Biochemist: What are the two sequences?

The target, a TF-B3 domain-containing protein from Acer, is: MASIFTKPLSKTDVSHRLAIPSKKLNEITTLSLGKKVRIPVIDATGRQWSFLLSTRNKGKFLKPVISGKEWLEFVKKKQLRKGDYITLCRETNQNKEVRFRIGIKYTGISIVLFGATIRTS

The starting nanobody is: QVQLVESGGGLVQPGGSLRLSCAASGSISSLTAVGWYRQAPGEQRESVASMRSGGGPNYADSVKGRFTISRDNAKNTVALQMNSLKPEDTAVYYCHAEKITPTRFWAYWGQGTQVTVSS

Structure prediction before any mutation:
């Protein structure tokens, strides 16, 4: 199991789309050349998300993002906010099957009520 | 399981041409994408060219107009025609393939073939 990247979430990451560090795109897929692809990503609860990964050529710069309905629902479901951290990991088994996992580190204040976490910051 | 084996690398002068070939042990028509990566010493591996099943080719800006990816589903091969080669193209070239379903992802790599462009 290897970490691809860890980053703090920006305002844009939580409101629109997750910016992917461009140097890390090749650790995810061959589809870095301006194509859209849905990749399965598993969270800590075992739920699988189908994130839309795309890359855009703007002159010499690649701007890879994860975007779309599944990303925004993930943000909402996990109550992610600016300043929280995410980690994207990859593992490959002996059958060359790749599993992507996403981890979260909350940096704000929260309260647990009736077994549910409530973010206050 | 899919195994990928590259061939066609070698030493060539600037401005020359090489054709790389990748033989697959499984059907390439069942793969979501096939393509070529390269890695120069001390550099990160970078995508060079790719094709989706049922789609057209895509290229890195640094190779557009000089390199052509093609596939032959009947021969189960993927090729990279490299023209107008430059010293900057010197690298180990890897055949790569992905199979993606709604719930699963597989990634396959060849062993690599050296391409050296030197005067």
């Amino acid at each position: 199991m290897a970490s691809i990247f860890t980053k703090p979430l920006s305002k844009t990451d939580v409101s629109h789309r997750l910016a992917i560090p461009s140097k890390k795109l090749n650790e995810i897929t061959t589809l870095s050349l301006g194509k859209k692809v849905r990749i399965p990503v598993i969270d800590a609860t075992g739920r699988q998300w189908s994130f839309l990964l795309s890359t855009r050529n703007k002159g010499k710069f690649l701007k890879p993002v994860i975007s779309g309905k599944e990303w925004l629902e993930f943000v909402k479901k996990k109550q992610l906010r600016k300043g929280d951290y995410i980690t994207l990991c990859r593992e490959t088994n002996q059958n060359k099957e790749v599993r992507f996992r996403i981890g979260i580190k909350y940096t704000g204040i929260s309260i647990v009520l009736f077994g549910a976490t409530i973010r206050t910051s | 399981q899919v195994q990928l084996v590259e061939s066609g690398g070698g030493l060539v002068q600037p401005g020359g041409s090489l054709r790389l070939s990748c033989a697959a042990s499984g059907s390439i028509s069942s793969l979501t994408a096939v393509g070529w990566y390269r890695q120069a010493p001390g550099e990160q591996r970078e995508s060079v060219a790719s094709m989706r099943s049922g789609g057209g080719p895509n290229y890195a800006d640094s190779v557009k107009g000089r390199f052509t990816i093609s596939r032959d589903n009947a021969k189960n091969t993927v090729a990279l025609q490299m023209n107008s080669l430059k010293p900057e193209d010197t690298a180990v070239y890897y055949c790569h393939a992905e199979k993606i379903t709604p719930t699963r992802f597989w990634a396959y790599w060849g062993q690599g073939t050296q391409v050296t462009v030197s005067s």

Where do they meet?

Structural biologist: All structures and outcomes here are computed predictions, with nothing measured experimentally. Numbering runs sequentially along each chain. Binder Ala33, Arg52, Glu98 and Ile100 meet the target between Thr29 and Val37. Further along CDR3, binder residues 104 to 108 lie against the target's Lys96–Val98 strand.

Biochemist: How does the opening round, Arg52Trp/Glu98Gln/Ile100Phe, fare?

Structural biologist: It is far inferior to the start by the score. Originally, binder Arg52 hydrogen-bonds to the target's Lys36 backbone, Glu98 to target Thr29 and Thr30, and Ile100 rests on target Val37. The variant has no reliable placement, so its contacts are unknown.

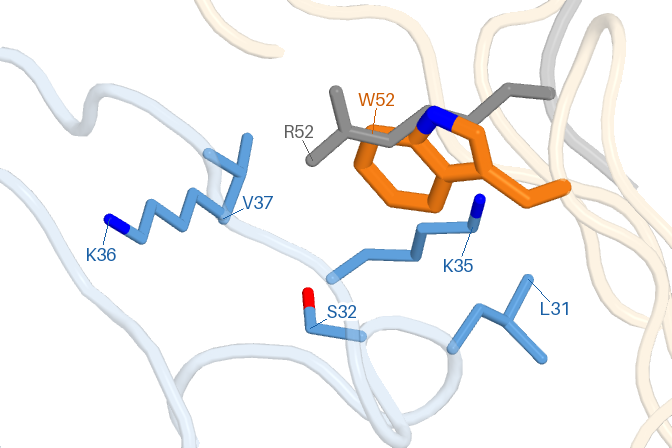
Arg52Trp near target Leu31, Lys35 and Lys36, with the old side chain gray, the new orange and the target blue. These views use one predicted model apiece and draw its polar contacts as dashes; the text counts only contacts that most of the models share.

Biochemist: What about Arg104Gly/Phe105Leu in CDR3?

Structural biologist: Far inferior by the score. Glycine cannot keep arginine's salt bridge to target Glu97, and leucine lacks the ring lying against target Thr29, Val98 and Phe100. Either loss might explain why no dependable complex emerges.

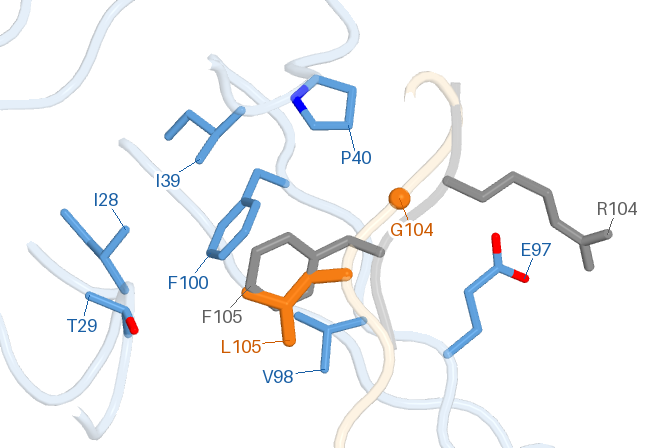
Arg104Gly/Phe105Leu beside target Glu97, Val98 and Phe100.

Biochemist: And Ser30Gly/Ala33Ser/Arg52Trp?

Structural biologist: That is far superior by the score and becomes the baseline for further swaps. In CDR2, tryptophan's broad ring keeps arginine's contacts with target Leu31 and Lys35 and adds Thr30, Ser32 and Val37. Hydrogen bonds to target Ser32 and the Thr30 backbone replace the one to Lys36. In CDR1, Ser33 grazes target Thr30 where alanine met Leu31, and position 30 still makes no lasting contact. The wider packing plausibly helps, but the three swaps share the credit.

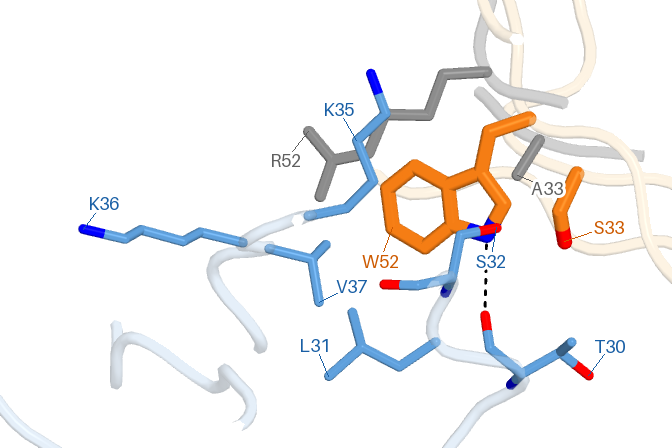
Ala33Ser/Arg52Trp with target Thr30, Leu31, Ser32 and Lys35.

Biochemist: From there, what does Glu98Gln/Phe105Leu/Trp106Lys do?

Structural biologist: By the score, it is far inferior. Its position is uncertain, but two aromatic rings are gone, including binder Trp106, which lies against target Lys96 and Glu97.

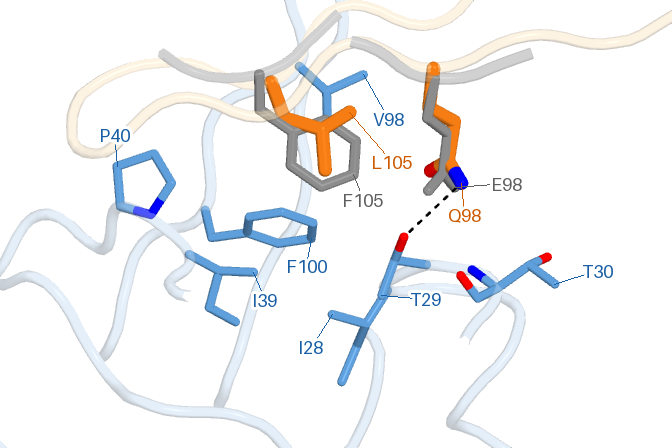
Glu98Gln/Phe105Leu near target Thr29, Thr30 and Val98.

Biochemist: How about Thr32Asn/Glu98Gln/Ile100Phe?

Structural biologist: Far inferior by the score. Binder Gln98 keeps the hydrogen bonds to target Thr29 and Thr30, and binder Phe100 takes over on target Val37. Binder position 32 has no persistent contact either way. Trp52 loses its bond to the target's Thr30 backbone, but the contacts hardly explain so large a drop.

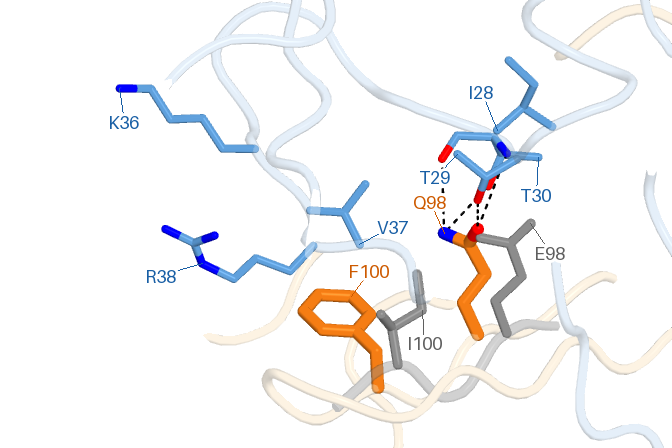
Glu98Gln/Ile100Phe with target Thr29, Thr30 and Val37.

Biochemist: What comes of Trp106Lys/Ala107Glu?

Structural biologist: A design far inferior by the score, with no settled placement. In the baseline, Trp106 covers target Lys96 while Ala107 bonds to it backbone to backbone. Two charged replacements may disturb that pairing.

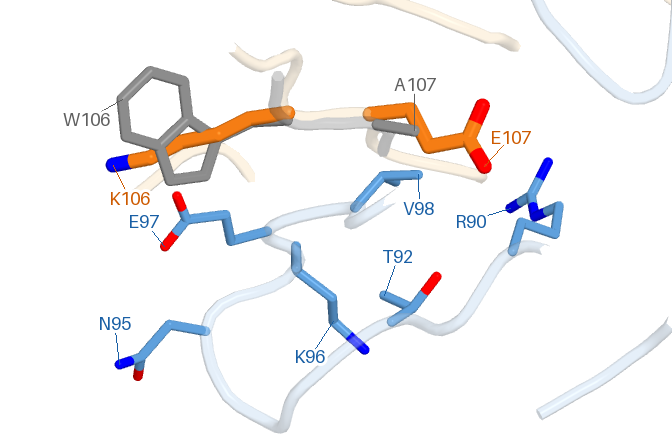
Trp106Lys/Ala107Glu laid onto the baseline pose, near target Lys96 and Glu97.

Biochemist: And Ser33Thr/Glu98Asp/Thr101Ser?

Structural biologist: It is far inferior by the score and cannot be placed confidently. Binder Ser33 and Thr101 only brush the target, so one suspect is the shorter Asp98, which may not reach target Thr29 and Thr30.

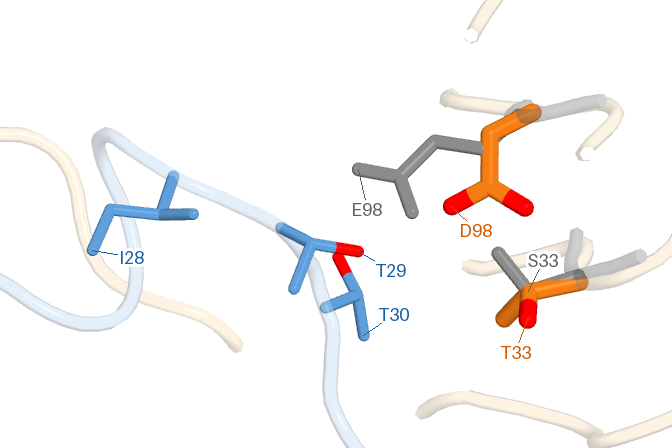
Ser33Thr/Glu98Asp laid onto the baseline pose, beside target Thr29 and Thr30.

Biochemist: Where does Ser50Leu/Trp52Ser/Phe105Tyr land?

Structural biologist: Far inferior to the baseline by the score. Binder Leu50 gains packing against target Leu31, but little Ser52 only skims Lys35, giving up tryptophan's broad coverage. Tyr105 adds a hydrogen bond to the target's Ile28 backbone while losing packing against Thr29, Ile39 and Pro40. The losses probably outweigh the gains.

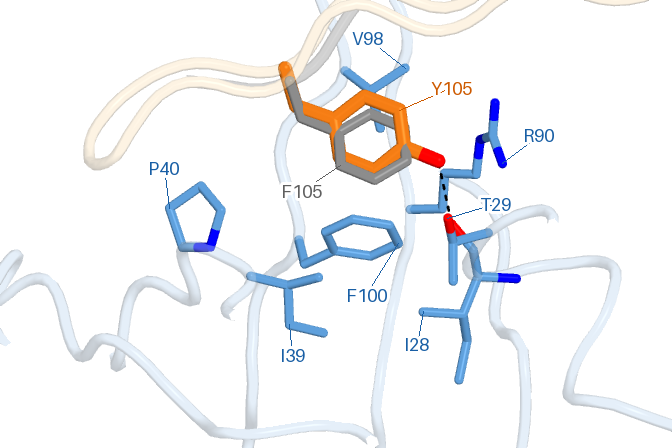
Phe105Tyr among target Ile28, Val98 and Phe100.

Biochemist: What of Trp52Arg/Arg104Ser/Phe105Met?

Structural biologist: By the score it is far inferior. It removes both rings and the salt bridge to target Glu97, and without a trustworthy complex their effects cannot be traced.

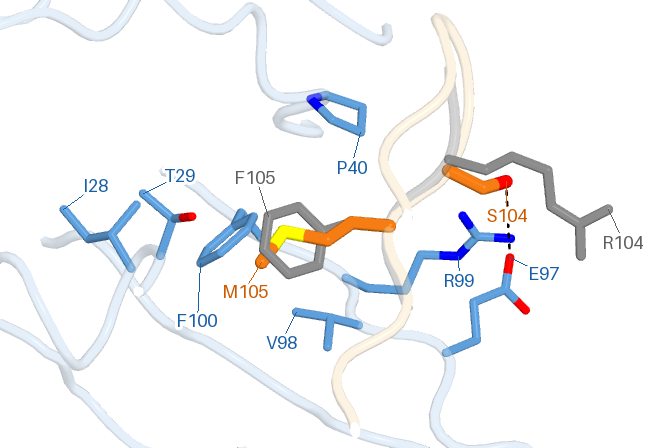
Arg104Ser/Phe105Met near target Pro40, Glu97 and Phe100.

Biochemist: And Pro102Met/Thr103His/Phe105Leu?

Structural biologist: Also far inferior by the score. Binder Met102, like proline, scarcely meets the target, and His103 loses threonine's backbone hydrogen bond to target Gln48. Leu105 keeps its backbone bond to target Val98 but packs against that residue alone, suggesting it underfills the ring's space.

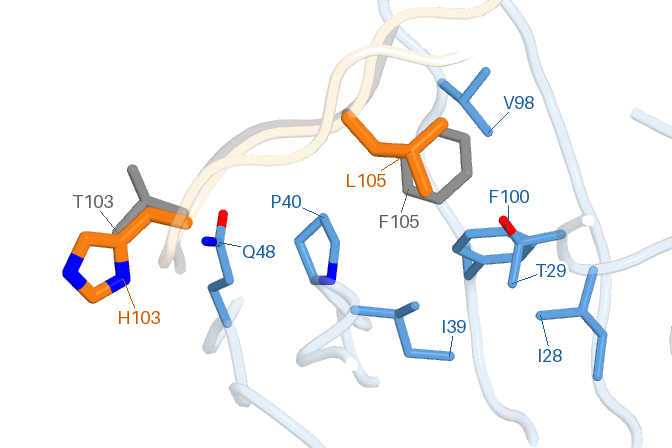
Thr103His/Phe105Leu with target Pro40, Gln48 and Val98.

Biochemist: How does Ser50Phe/Thr103Gly/Trp106Tyr compare?

Structural biologist: It is inferior by the score. Binder Phe50 covers target Thr30 to Ser32 more fully than serine, but neighboring Trp52 loses both hydrogen bonds, perhaps through crowding. Gly103 loses the bond to target Gln48, and the smaller Tyr106 keeps target Glu97 but not Lys96.

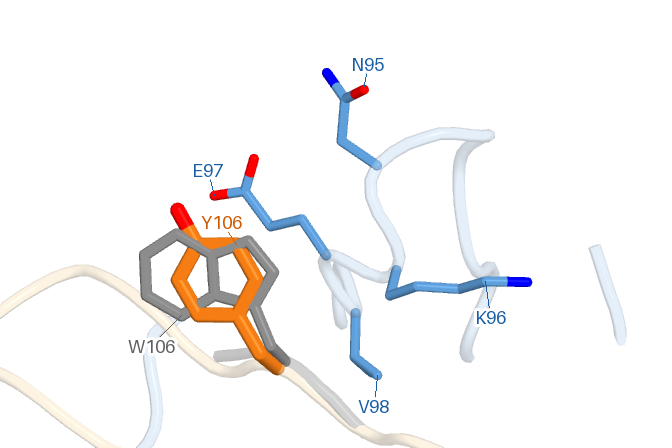
Trp106Tyr beside target Lys96 and Glu97.

Biochemist: What about Phe105Leu/Trp106Tyr?

Structural biologist: That pair is far inferior by the score, with no convincing placement. Shrinking both side chains may leave too little surface against the target's strand.

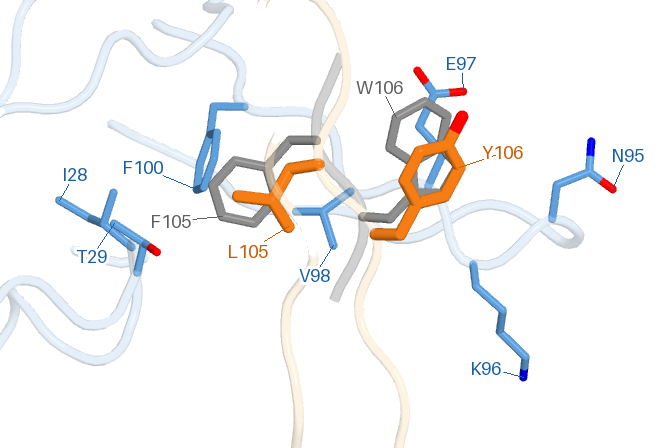
Phe105Leu/Trp106Tyr along target Lys96, Glu97 and Val98.

Biochemist: And Ser33His/Glu98Tyr/Ala107Gly?

Structural biologist: Far inferior by the score, and its geometry is unresolved. Bulkier side chains might crowd target Thr30, while flexible glycine could loosen the backbone pairing with target Lys96.

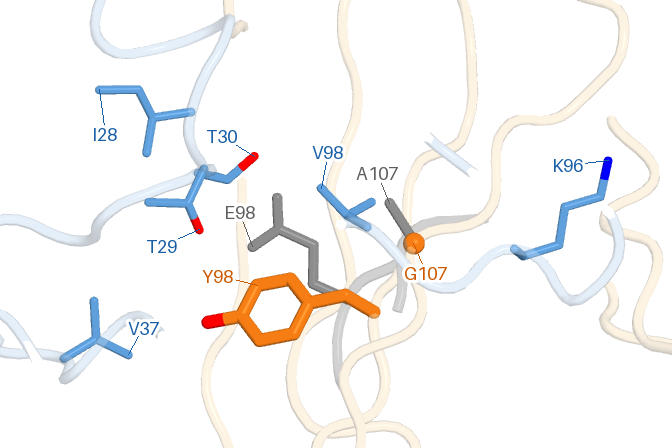
Glu98Tyr/Ala107Gly laid onto the baseline pose, near target Thr29, Thr30 and Lys96.

Biochemist: What happens with Trp52Ser/Glu98Pro/Ile100Tyr?

Structural biologist: The result is far inferior by the score. No reliable complex is predicted, but serine cannot span the target from Thr30 to Val37, and proline lacks glutamate's hydrogen-bonding side chain.

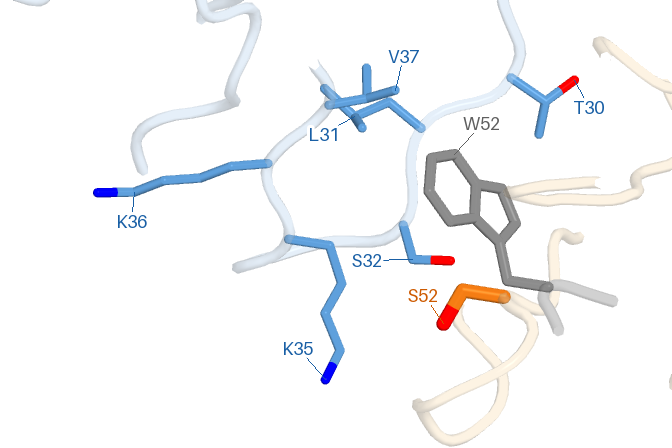
Trp52Ser facing target Leu31, Ser32, Lys35 and Val37.

Biochemist: How about Glu98Gln/Arg104Gly?

Structural biologist: By the score, far inferior, again without a clear placement. Glutamine can still hydrogen-bond, so suspicion falls on losing the salt bridge to target Glu97, or on glycine's flexibility.

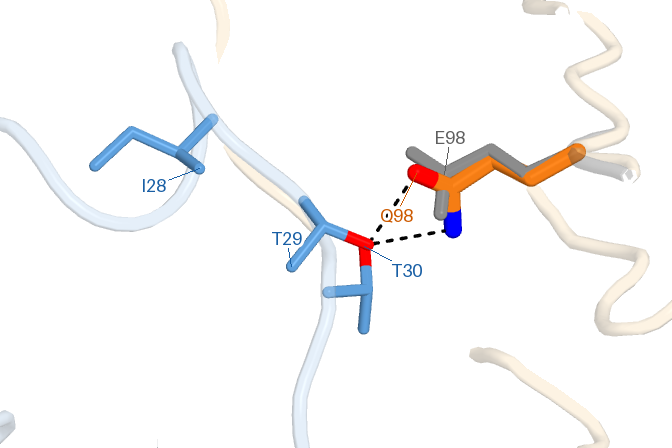
Glu98Gln beside target Ile28, Thr29 and Thr30.

Biochemist: And Glu98His/Phe105Met?

Structural biologist: Inferior by the score. Binder His98 bonds to target Thr30 but drops Thr29. Met105 retains the backbone bond to target Val98, yet packs only against target Pro40 and Phe100. Binder Tyr37 and Trp52 also lose bonds to target Thr30.

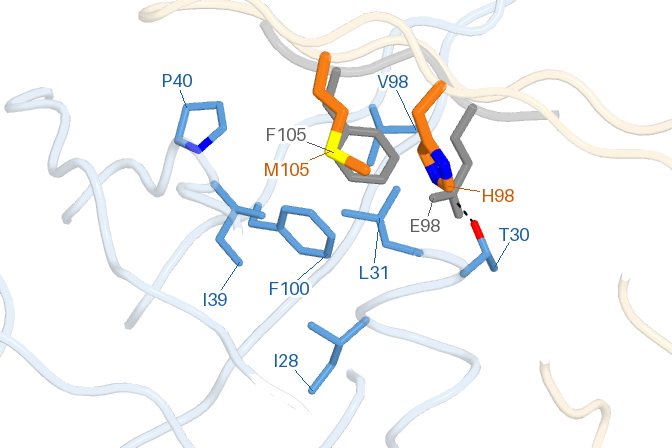
Glu98His/Phe105Met with target Thr30, Pro40 and Phe100.

Biochemist: What does Glu98Gln/Ile100Phe do?

Structural biologist: It is superior by the score and becomes the baseline. Gln98, whose amide both donates and accepts hydrogen bonds, keeps glutamate's bonds and adds another to target Thr30. Binder Phe100 lies on target Val37, as isoleucine does. Binder His96 gains a bond to target Thr30, and binder Ser50 one to target Ser32, although Trp52 lets go of that threonine and Asn58 of that serine. Round five differs only by Thr32Asn, which implicates that swap in its drop.

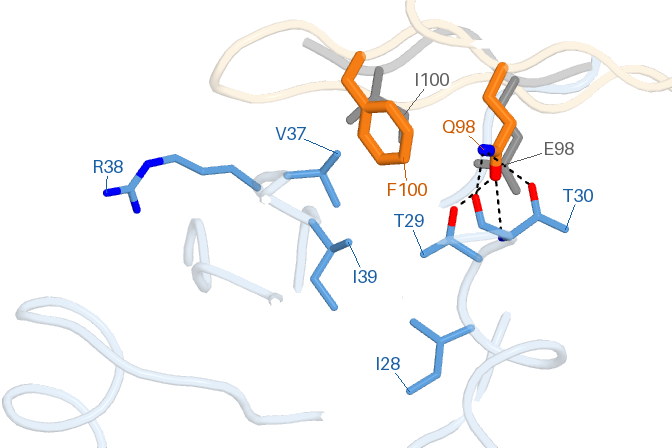
Glu98Gln/Ile100Phe near target Thr29, Thr30 and Val37.

Biochemist: Which design comes out best overall?

Structural biologist: The one carrying Ser30Gly/Ala33Ser/Arg52Trp/Glu98Gln/Ile100Phe. It is far superior to the start by the score, with a moderately confident predicted interface.

Its sequence is: QVQLVESGGGLVQPGGSLRLSCAASGSISGLTSVGWYRQAPGEQRESVASMWSGGGPNYADSVKGRFTISRDNAKNTVALQMNSLKPEDTAVYYCHAQKFTPTRFWAYWGQGTQVTVSS

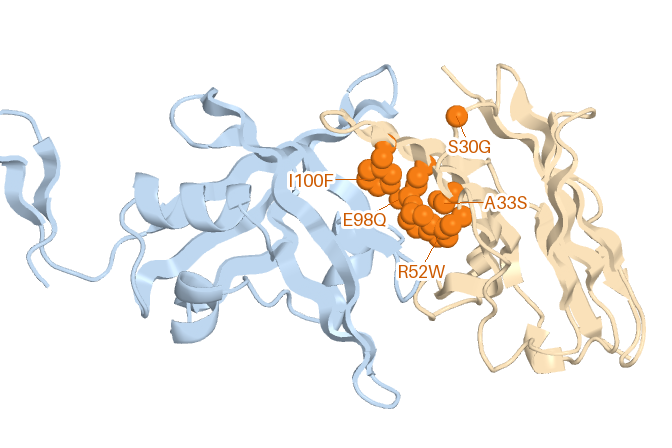
The final complex, target pale blue and binder pale orange, with side chains that differ from the start as orange spheres.

Biochemist: So what does this target want from a binder?

Structural biologist: The predictions favor a broad ring at binder position 52 over target Leu31 to Val37, and glutamine at 98 bonding to target Thr29 and Thr30, paired with phenylalanine at 100. Along the target's Lys96–Val98 strand, they favor Arg104 for the salt bridge, aromatic Phe105 and Trp106 for packing, and backbone pairing through 105 and 107.

CDR1 matters in ways the contacts don't explain: round one's design lacks only Ser30Gly/Ala33Ser compared with the best. The predictions therefore favor keeping binder Gly30 and Ser33 together and avoiding Asn32. They also disfavor shrinking the rings at 52, 105 and 106 or removing the charge at 104, though that evidence comes from combined swaps.